# Reshaping an antibody against the bacterial toxin YdaT

The surface this antibody Fv covers on its target, a bacterial toxin YdaT domain-containing protein, is a long loop flanked by helices. The loop opens with a run of glycines and continues through nonpolar and charged residues.

Target: MQIKHELIRDVVRAWAVEINRENVGRAVSIEYFRMGGGALRLLPADAQNADHVNQQNLFRWLDSDSAQSKAKVRQLLPAILSALPRQLSARLVLANSMEYRALQQARAALDEAADAYVAATVVDLVNHITGSTSASVVLH

Starting Fv: VH: QVQLVQSGAEVKKPGASVKVSCKAFGYTSTDHAIHWVRQAPGQGLEWVGWINYYDGTTNYAQKFQGRVTMTRDTSISTAYMELSRLRSDDTAVYYCARPSPRSPGPAIWGQGTMVTVSS VL: DIQMTQSPSSVSASVGDRVTIACRASESVDIWVNWYQQRPGKAPQLLIYADNNLASGVPSRFSGSGSGTDFTLTINSLQPEDFATYYCQQQDEPPYTFGGGTKLEIK

Predicted structure:
């Protein structure tokens, strides 16, 4: 299964919103070295300046569309999947599933419908309170 | 302890090919990289390339591009380096090496495989 | 390719001496320099990674310093077992080139 670089970026960025970039870099680095490491410019957690070096390089690679950065993220992908909380790693693993894409489209459509319903209800309430023109009936 | 064991010494004629194996013992986890480094008699170390053990992607030094092929068989924990169109100046000890859990650099080395190319 | 120029090519020193080995990269490699010790007939052993981080089991008399293009390995209080050849290697960009080596001989 080929996971798109952009999806990896988005999922890891979402995780960084929860726990910050340095903690993401540390968690990924711990898994990377536990799995045997490699040639990537990452440091084990007990090395000098490891948190700064690891987050700087991880997010530089994630945020770049260059072939070289994409290759580095591909090398790191097993460590990323192992480090991610299960709900986030599931998004990466299931990304190409027809069923998952259909679910995401349905959720987006539901959200749009809910927003439209709320907007129409607000309009109807404003019209009722202010006496302005209204034809809209908002159903619950 | 992780240990890398390489195949035995080889004697080859110019123009032939050699395939060196590097088998890992003492672990079950997937490695991310296996480096290959050679050393001609009385000379220094020379990086040949590496293979990402997870997905099989490779990076070769330009000097070896087109003559070296690195592969791996994850079912038997073995990496391979094949060098073709051998010349007398390919005579060297060939090492495989990998990082350890505490080091991004090549910390675990095989014993080396002597490859002799002579007419 | 990044060239690593190592000096001196050999050095003679006595037990207890402080020895410094230099390595210069042809372009910046930031902190990504490793140092190795190789005894005759043996595979290299990693001493230092990422400029100044000791590998597991390496005695504290070994230290690394530098950044950018100029790096040094220092051995404080030289011991008889330190008689070996030492190599630097950049691990910034492939090919991960080595220095030419420094042979350390005990007087």
């Amino acid at each position: 299964m080929q996971i798109k670089h952009e999806l990896i970026r988005d999922v890891v960025r979402a995780w960084a919103v929860e726990i910050n970039r340095e903690n993401v870099g540390r968690a990924v680095s711990i898994e990377y070295f536990r799995m045997g490491g490699g040639a990537l410019r990452l440091l084990p957690a007990d090395a000098q300046n490891a948190d700064h070096v690891n987050q700087q390089n991880l997010f530089r690679w994630l945020d770049s569309d260059s072939a070289q950065s994409k290759a580095k993220v591909r090398q790191l992908l097993p460590a990323i999947l192992s480090a991610l909380p299960r709900q986030l790693s599931a998004r990466l693993v299931l990304a190409n599933s027809m069923e998952y894409r259909a679910l995401q489209q349905a959720r987006a459509a539901l959200d749009e419908a809910a927003d439209a319903y709320v907007a129409a209800t607000v309009v109807d309430l404003v019209n009722h309170i202010t006496g302005s023109t209204s034809a809209s009936v908002v159903l619950h | 302890q992780v240990q890398l064991v390489q195949s035995g010494a080889e004697v080859k004629k110019p123009g032939a090919s050699v395939k060196v194996s590097c088998k890992a013992f003492g672990y079950t986890s997937t490695d991310h990289a296996i480096h290959w480094v050679r050393q001609a008699p009385g000379q220094g170390l020379e990086w040949v390339g590496w293979i990402n053990y997870y997905d099989g992607t490779t990076n070769y030094a330009q000097k070896f591009q087109g003559r070296v092929t690195m592969t791996r068989d994850t079912s038997i924990s073995t990496a391979y380096m094949e060098l073709s169109r051998l010349r007398s100046d390919d005579t060297a000890v060939y090492y495989c090496a990998r990082p350890s859990p505490r080091s991004p650099g090549p910390a675990i080395w095989g014993q080396g495989t002597m490859v002799t190319v002579s007419s | 390719d990044i060239q690593m120029t190592q000096s001196p090519s050999s050095v003679s020193a006595s037990v207890g001496d402080r020895v410094t080995i230099a390595c210069r990269a042809s372009e910046s490699v930031d902190i990504w320099v490793n140092w190795y010790q190789q005894r005759p007939g043996k595979a290299p052993q990693l001493l230092i990674y990422a400029d100044n981080n000791l590998a597991s089991g390496v005695p504290s008399r070994f230290s690394g310093s530098g950044s950018g293009t100029d790096f040094t390995l220092t051995i404080n209080s030289l011991q008889p077992e330190d008689f070996a050849t030492y190599y630097c290697q950049q691990q910034d960009e492939p090919p991960y080139t080595f220095g030419g080596g420094t042979k350390l001989e005990i007087k």

All structures and binding effects here are computed, not measured. Numbering is sequential along each chain, not an antibody scheme. Binder residues carry VH or VL, and unlabelled residues are the target's. Each variant is built on and compared with the template, the best design so far.

## Variant 1

We evaluate P to E at VH position 101, P to G at VH 104 and Y to L at VL 49. Predicted binding is weaker than the template's. VH P104 originally rests on F33, VH P101 grazes it, and VL Y49 covers L43 and P44. Smaller residues at VH 104 and VL 49 may sacrifice packing, but the variant cannot be placed reliably.

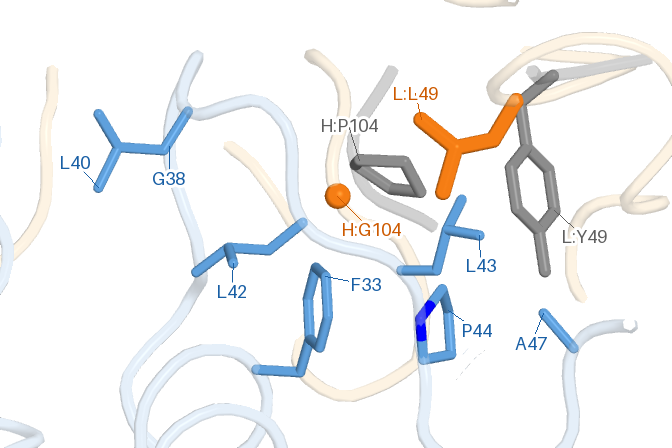
VH P104 to G and VL Y49 to L near F33, L43 and P44, with old side chains gray, new ones orange and the target blue. Only one of the repeated predictions is pictured each time, with dashes for its possible hydrogen bonds; a bond that most other predictions lack is treated as absent in the text.

## Variant 2

There is reason to expect that P to G at VH position 101 weakens binding. The proline only brushes F33, and the new pose is uncertain. Glycine may make CDR-H3 too flexible.

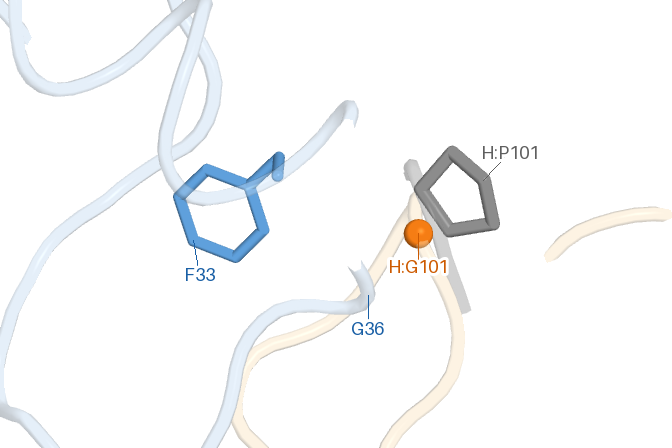
VH P101 to G near F33 and G36.

## Variant 3

D to L at VH position 31: a better predicted binder, and the new template. Aspartate hardly reaches M35 and G36, whereas leucine packs against Y32 and M35 and forms backbone hydrogen bonds with M35 and G37. VH S29 also gains a bond to M35, and VH N52 to Q75. This nonpolar patch probably accepts leucine more readily than a charge, letting the backbones meet.

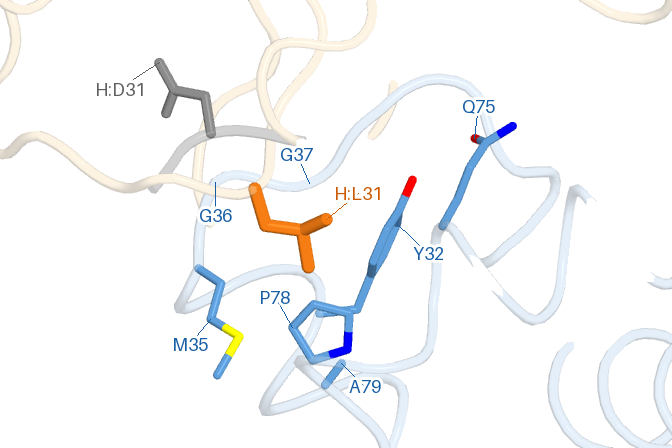
VH D31 to L near Y32, M35 and G37.

## Variant 4

If you swap N to S at VH position 52 and P to E at VH 101, predicted binding goes up. Both are kept. VH 52 loses its hydrogen bond to Q75, while VH 101 goes from grazing F33 to lying against it. Glutamate's methylene groups may suit that ring, though neither swap is isolated.

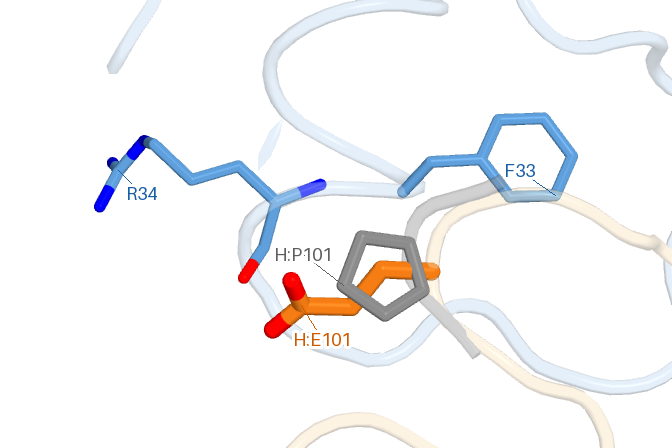
VH P101 to E near F33 and R34.

## Variant 5

We evaluate Y to R at VH position 27, Y to L at VH 54, R to F at VH 102 and E to L at VL 93. Modelled binding is weaker. VH 102 loses its salt bridge with D46, VL 93 its faint contact with R41, and VL Y49 its packing against L43. VH 54 still meets P78, and VH 27 remains unengaged. No single loss can be blamed.

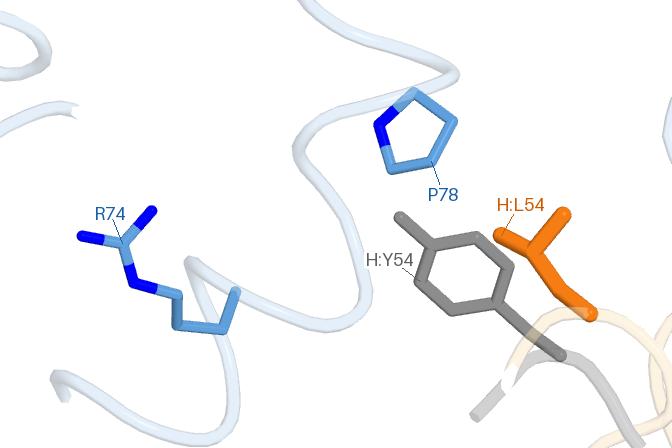
VH Y54 to L near R74 and P78.

## Variant 6

We can expect R to S at VH position 102, with I to F at VL 31, to make binding neither stronger nor weaker. The template stands. The D46 salt bridge disappears, while phenylalanine settles against V53, which isoleucine only skims. Either the effects cancel or both are small.

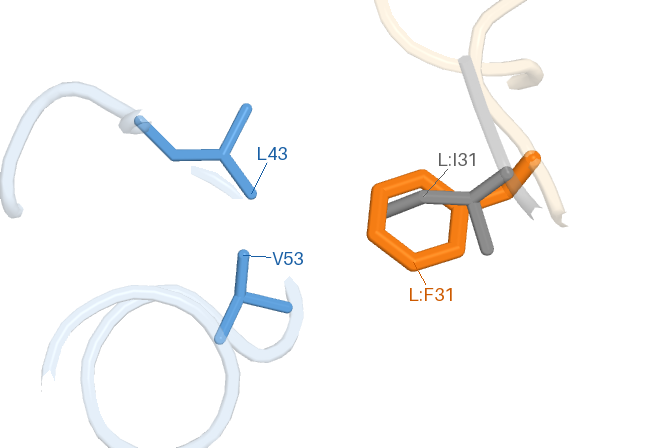
VL I31 to F near L43 and V53.

## Variant 7

Y to N at VH position 54, R to Q at VH 98 and Y to N at VL 49: a far worse predicted binder. In the template, the tyrosines cover P78, L43 and P44, and the arginine grazes G36. No dependable pose emerges, but small, polar asparagine is plausibly a poor substitute for rings on nonpolar surfaces.

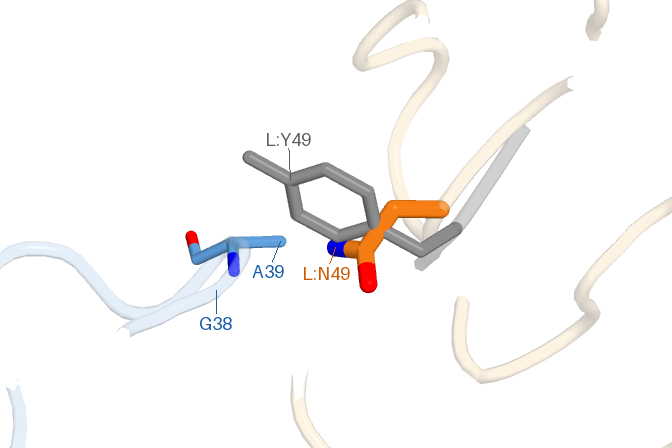
VL Y49 to N with G38 and A39, the old binder overlaid on the new pose.

## Variant 8

If you swap E to W at VH position 101 and E to D at VL 93, computed binding drops sharply. VH E101 lies against F33 beforehand, while VL E93 scarcely reaches R41. Tryptophan may be too bulky here, though the new pose is too uncertain to tell.

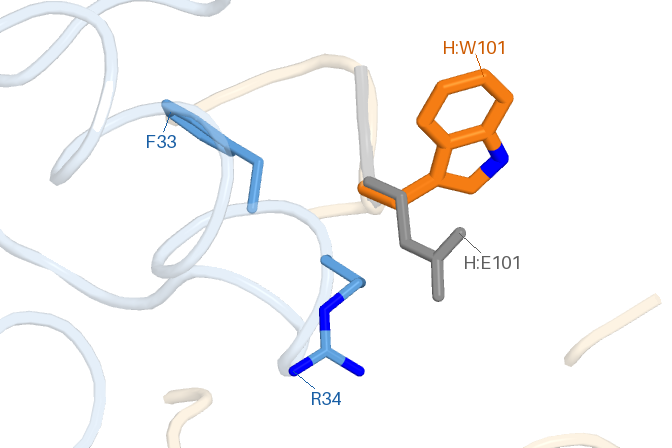
VH E101 to W near F33 and R34.

## Variant 9

We evaluate A to T at VH position 33, T to E at VH 57, D to A at VL 51 and D to Y at VL 92. This variant is predicted to bind more strongly and becomes the template.

VH T33 keeps alanine's packing against G38 and A39 and adds a hydrogen bond to the A39 backbone. The longer VH E57 bonds to Q75, and VH R98 regains a bond to G36. VL Y92 trades a salt bridge with R41 for packing and a backbone hydrogen bond, while VL 51 stays out of contact. The added hydrogen bonds may share the credit.

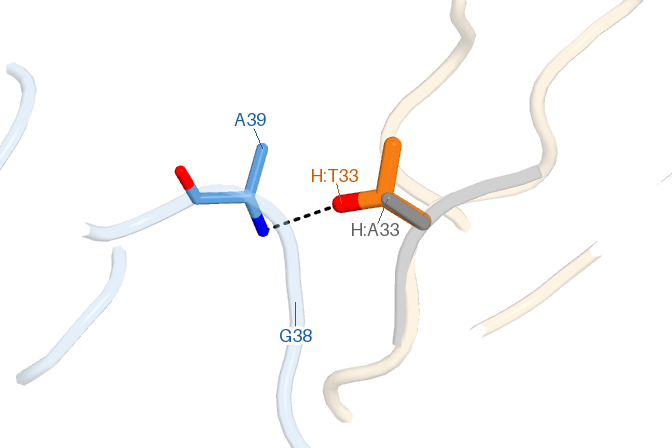
VH A33 to T near G38 and A39.

## Variant 10

There is reason to expect weaker binding from T to N at VH position 33 with N to H at VL 52. VH N33 keeps G38 but lets go of A39, VL H52 loses the hydrogen bond to Q48, and VH R98 loses its bond to G36. Both replacements are polar, so geometry probably matters as well as polarity.

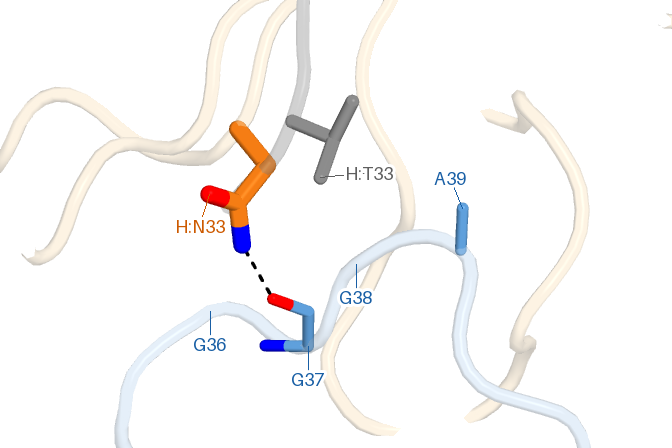
VH T33 to N near G38 and A39.

## Variant 11

R to S at VH position 102, alone: no change in predicted binding, so the template stays. In this template the arginine only brushes P44 and D46, and serine brushes P44. The charge seems dispensable.

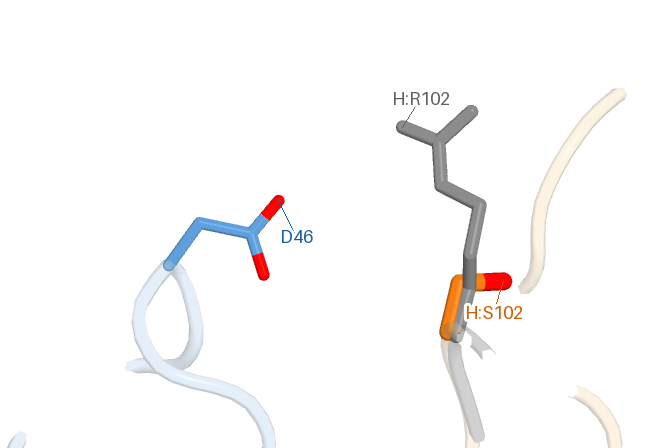
VH R102 to S near D46.

## Variant 12

If you swap L to I at VH position 31 and R to Y at VH 98, modelled binding goes down. Leucine nestles among Y32, M35 and P78 with a backbone bond to M35, which isoleucine merely grazes. The bonds from VH 98 to G36 and VH H32 to G37 also vanish. Isoleucine branches nearer the backbone and may fit poorly, but either swap could be responsible.

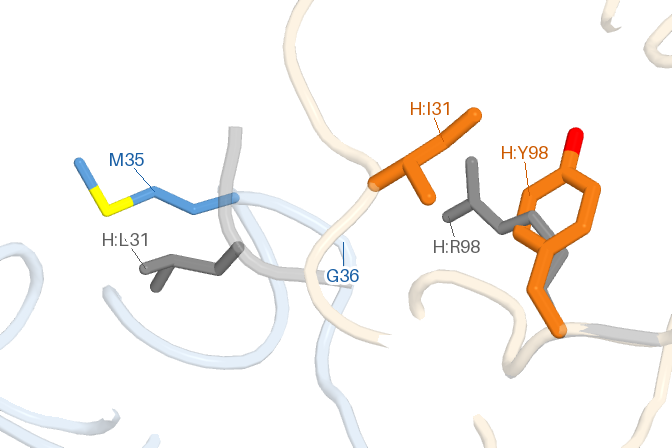
VH L31 to I and VH R98 to Y near M35 and G36, the old binder overlaid on the new pose.

## Variant 13

We evaluate P to Y at VH position 99 and N to Y at VL 53. Predicted binding is weaker. VH 99 extends its contact from G38 to G37 and A39, and VL 53 still holds A47 and Q48. New packing appears elsewhere, but VH H32 loses its G37 bond, VH T33 leaves G38 and VL Y49 leaves L43. Added bulk may displace neighbours, though these mixed changes give no clear explanation.

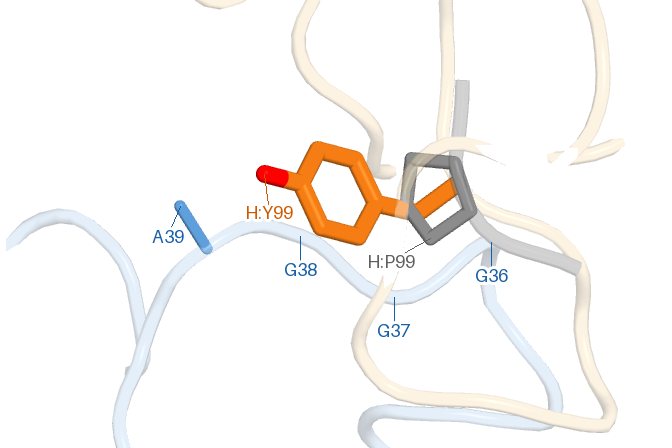
VH P99 to Y near G37, G38 and A39.

## Variant 14

We can expect stronger binding from H to L at VH position 32, R to S at VH 102 and N to S at VL 52. All enter the template. VH 32 loses its G36 packing and G37 bond, VH 102 still skims P44, and VL 52 keeps its Q48 bond. Elsewhere, VH W50 meets A39, VH P104 meets P44 and VH R98 releases G36. The contacts alone do not explain the gain.

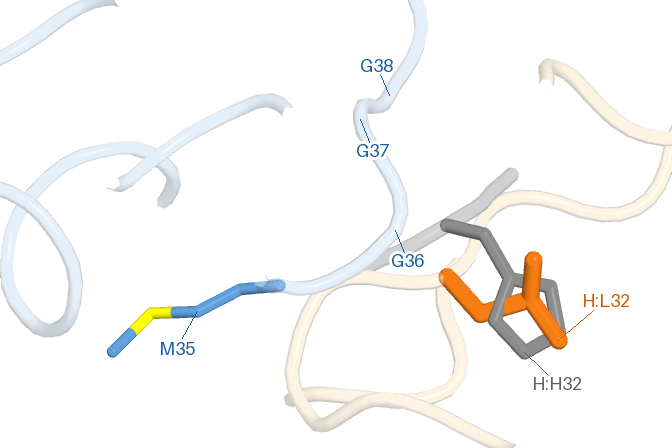
VH H32 to L near M35, G36 and G37.

## Variant 15

L to D at VH position 31, E to T at VH 57, S to R at VH 102 and Y to D at VL 92: a far worse predicted binder. These reversions restore the salt bridges with D46 and R41. However, VH 31 loses its nonpolar packing and M35 bond, VH 57 its Q75 bond, and VL 92 its packing against R41. Surface salt bridges compete with water, which may be why they fail to compensate.

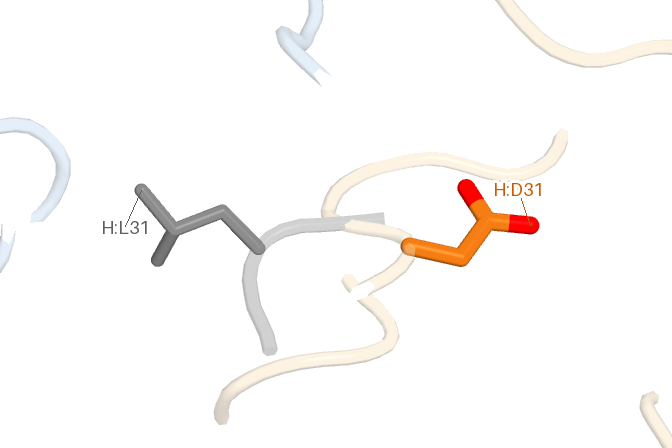
VH L31 to D, the old binder overlaid on the new pose, with no target residue near enough to draw.

## Variant 16

If you swap P to V at VH position 99 and P to A at VH 104, predicted binding goes up. Both are kept. VH V99 retains G37 and adds F33, while VH A104 retains F33 and gives up P44. VH S52 and VH D55 gain hydrogen bonds to Q75. Removing the prolines may let CDR-H3 settle around F33.

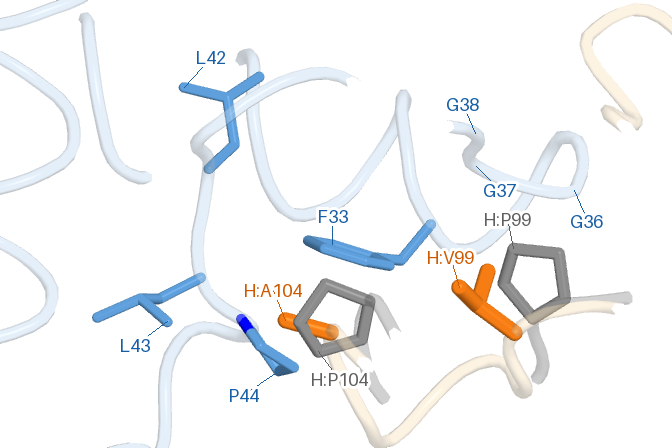
VH P99 to V and VH P104 to A near F33, G37 and P44.

## Variant 17

We evaluate L to D at VH position 31, S to N at VH 52 and Y to T at VL 92. Computed binding is much weaker. VH 31 loses its hold on Y32, M35 and P78, VH 52 its Q75 bond, and VL 92 its grip on R41. Backbone bonds from VH T30 to M35 and VH T33 to G37 also break, and a new salt bridge from VL E93 to K72 does not rescue the variant. Charge at VH 31 is again a suspect.

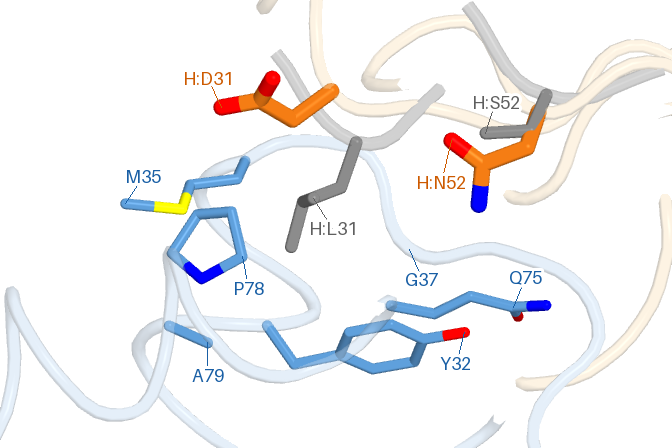
VH L31 to D and VH S52 to N near Y32, M35, Q75 and P78.

## What the target wants

Variant 16 is the best overall, with a confidently modelled interface and far better predicted binding than the start.

Final Fv: VH: QVQLVQSGAEVKKPGASVKVSCKAFGYTSTLLTIHWVRQAPGQGLEWVGWISYYDGETNYAQKFQGRVTMTRDTSISTAYMELSRLRSDDTAVYYCARVSESSAGPAIWGQGTMVTVSS VL: DIQMTQSPSSVSASVGDRVTIACRASESVDIWVNWYQQRPGKAPQLLIYAASNLASGVPSRFSGSGSGTDFTLTINSLQPEDFATYYCQQQYEPPYTFGGGTKLEIK

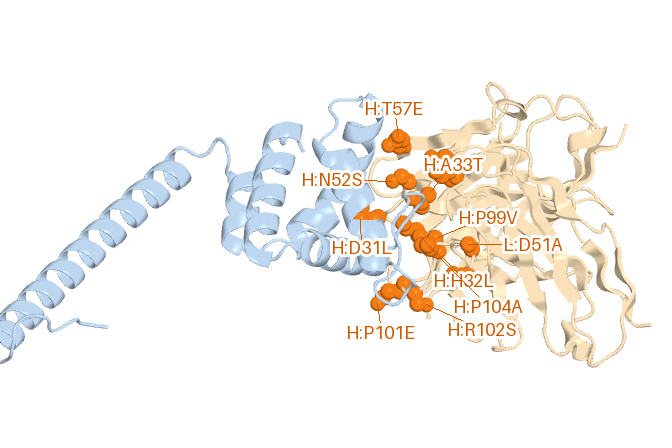
The final complex, target pale blue and binder pale orange, with side chains changed from the start as orange spheres.

The predictions most clearly favor leucine at VH 31, against Y32, M35 and P78, with the nearby backbone bonded to M35 and G37. Grouped swaps suggest threonine at VH 33 beside the glycines, and valine, glutamate and alanine at VH 99, 101 and 104 around F33. They also point to hydrogen-bonding side chains at VH 52 and 57 for Q75, and at VL 52 for Q48. The favored design places aromatic rings at VH 54 on P78, and at VL 32, 49 and 92 along R41 to P44.

The predictions disfavor aspartate at VH 31 and glycine at VH 101. Less certainly, they warn against bulky rings at VH 99 or 101 and against removing the interface tyrosines. Overall, they prefer close packing and backbone hydrogen bonds to surface salt bridges.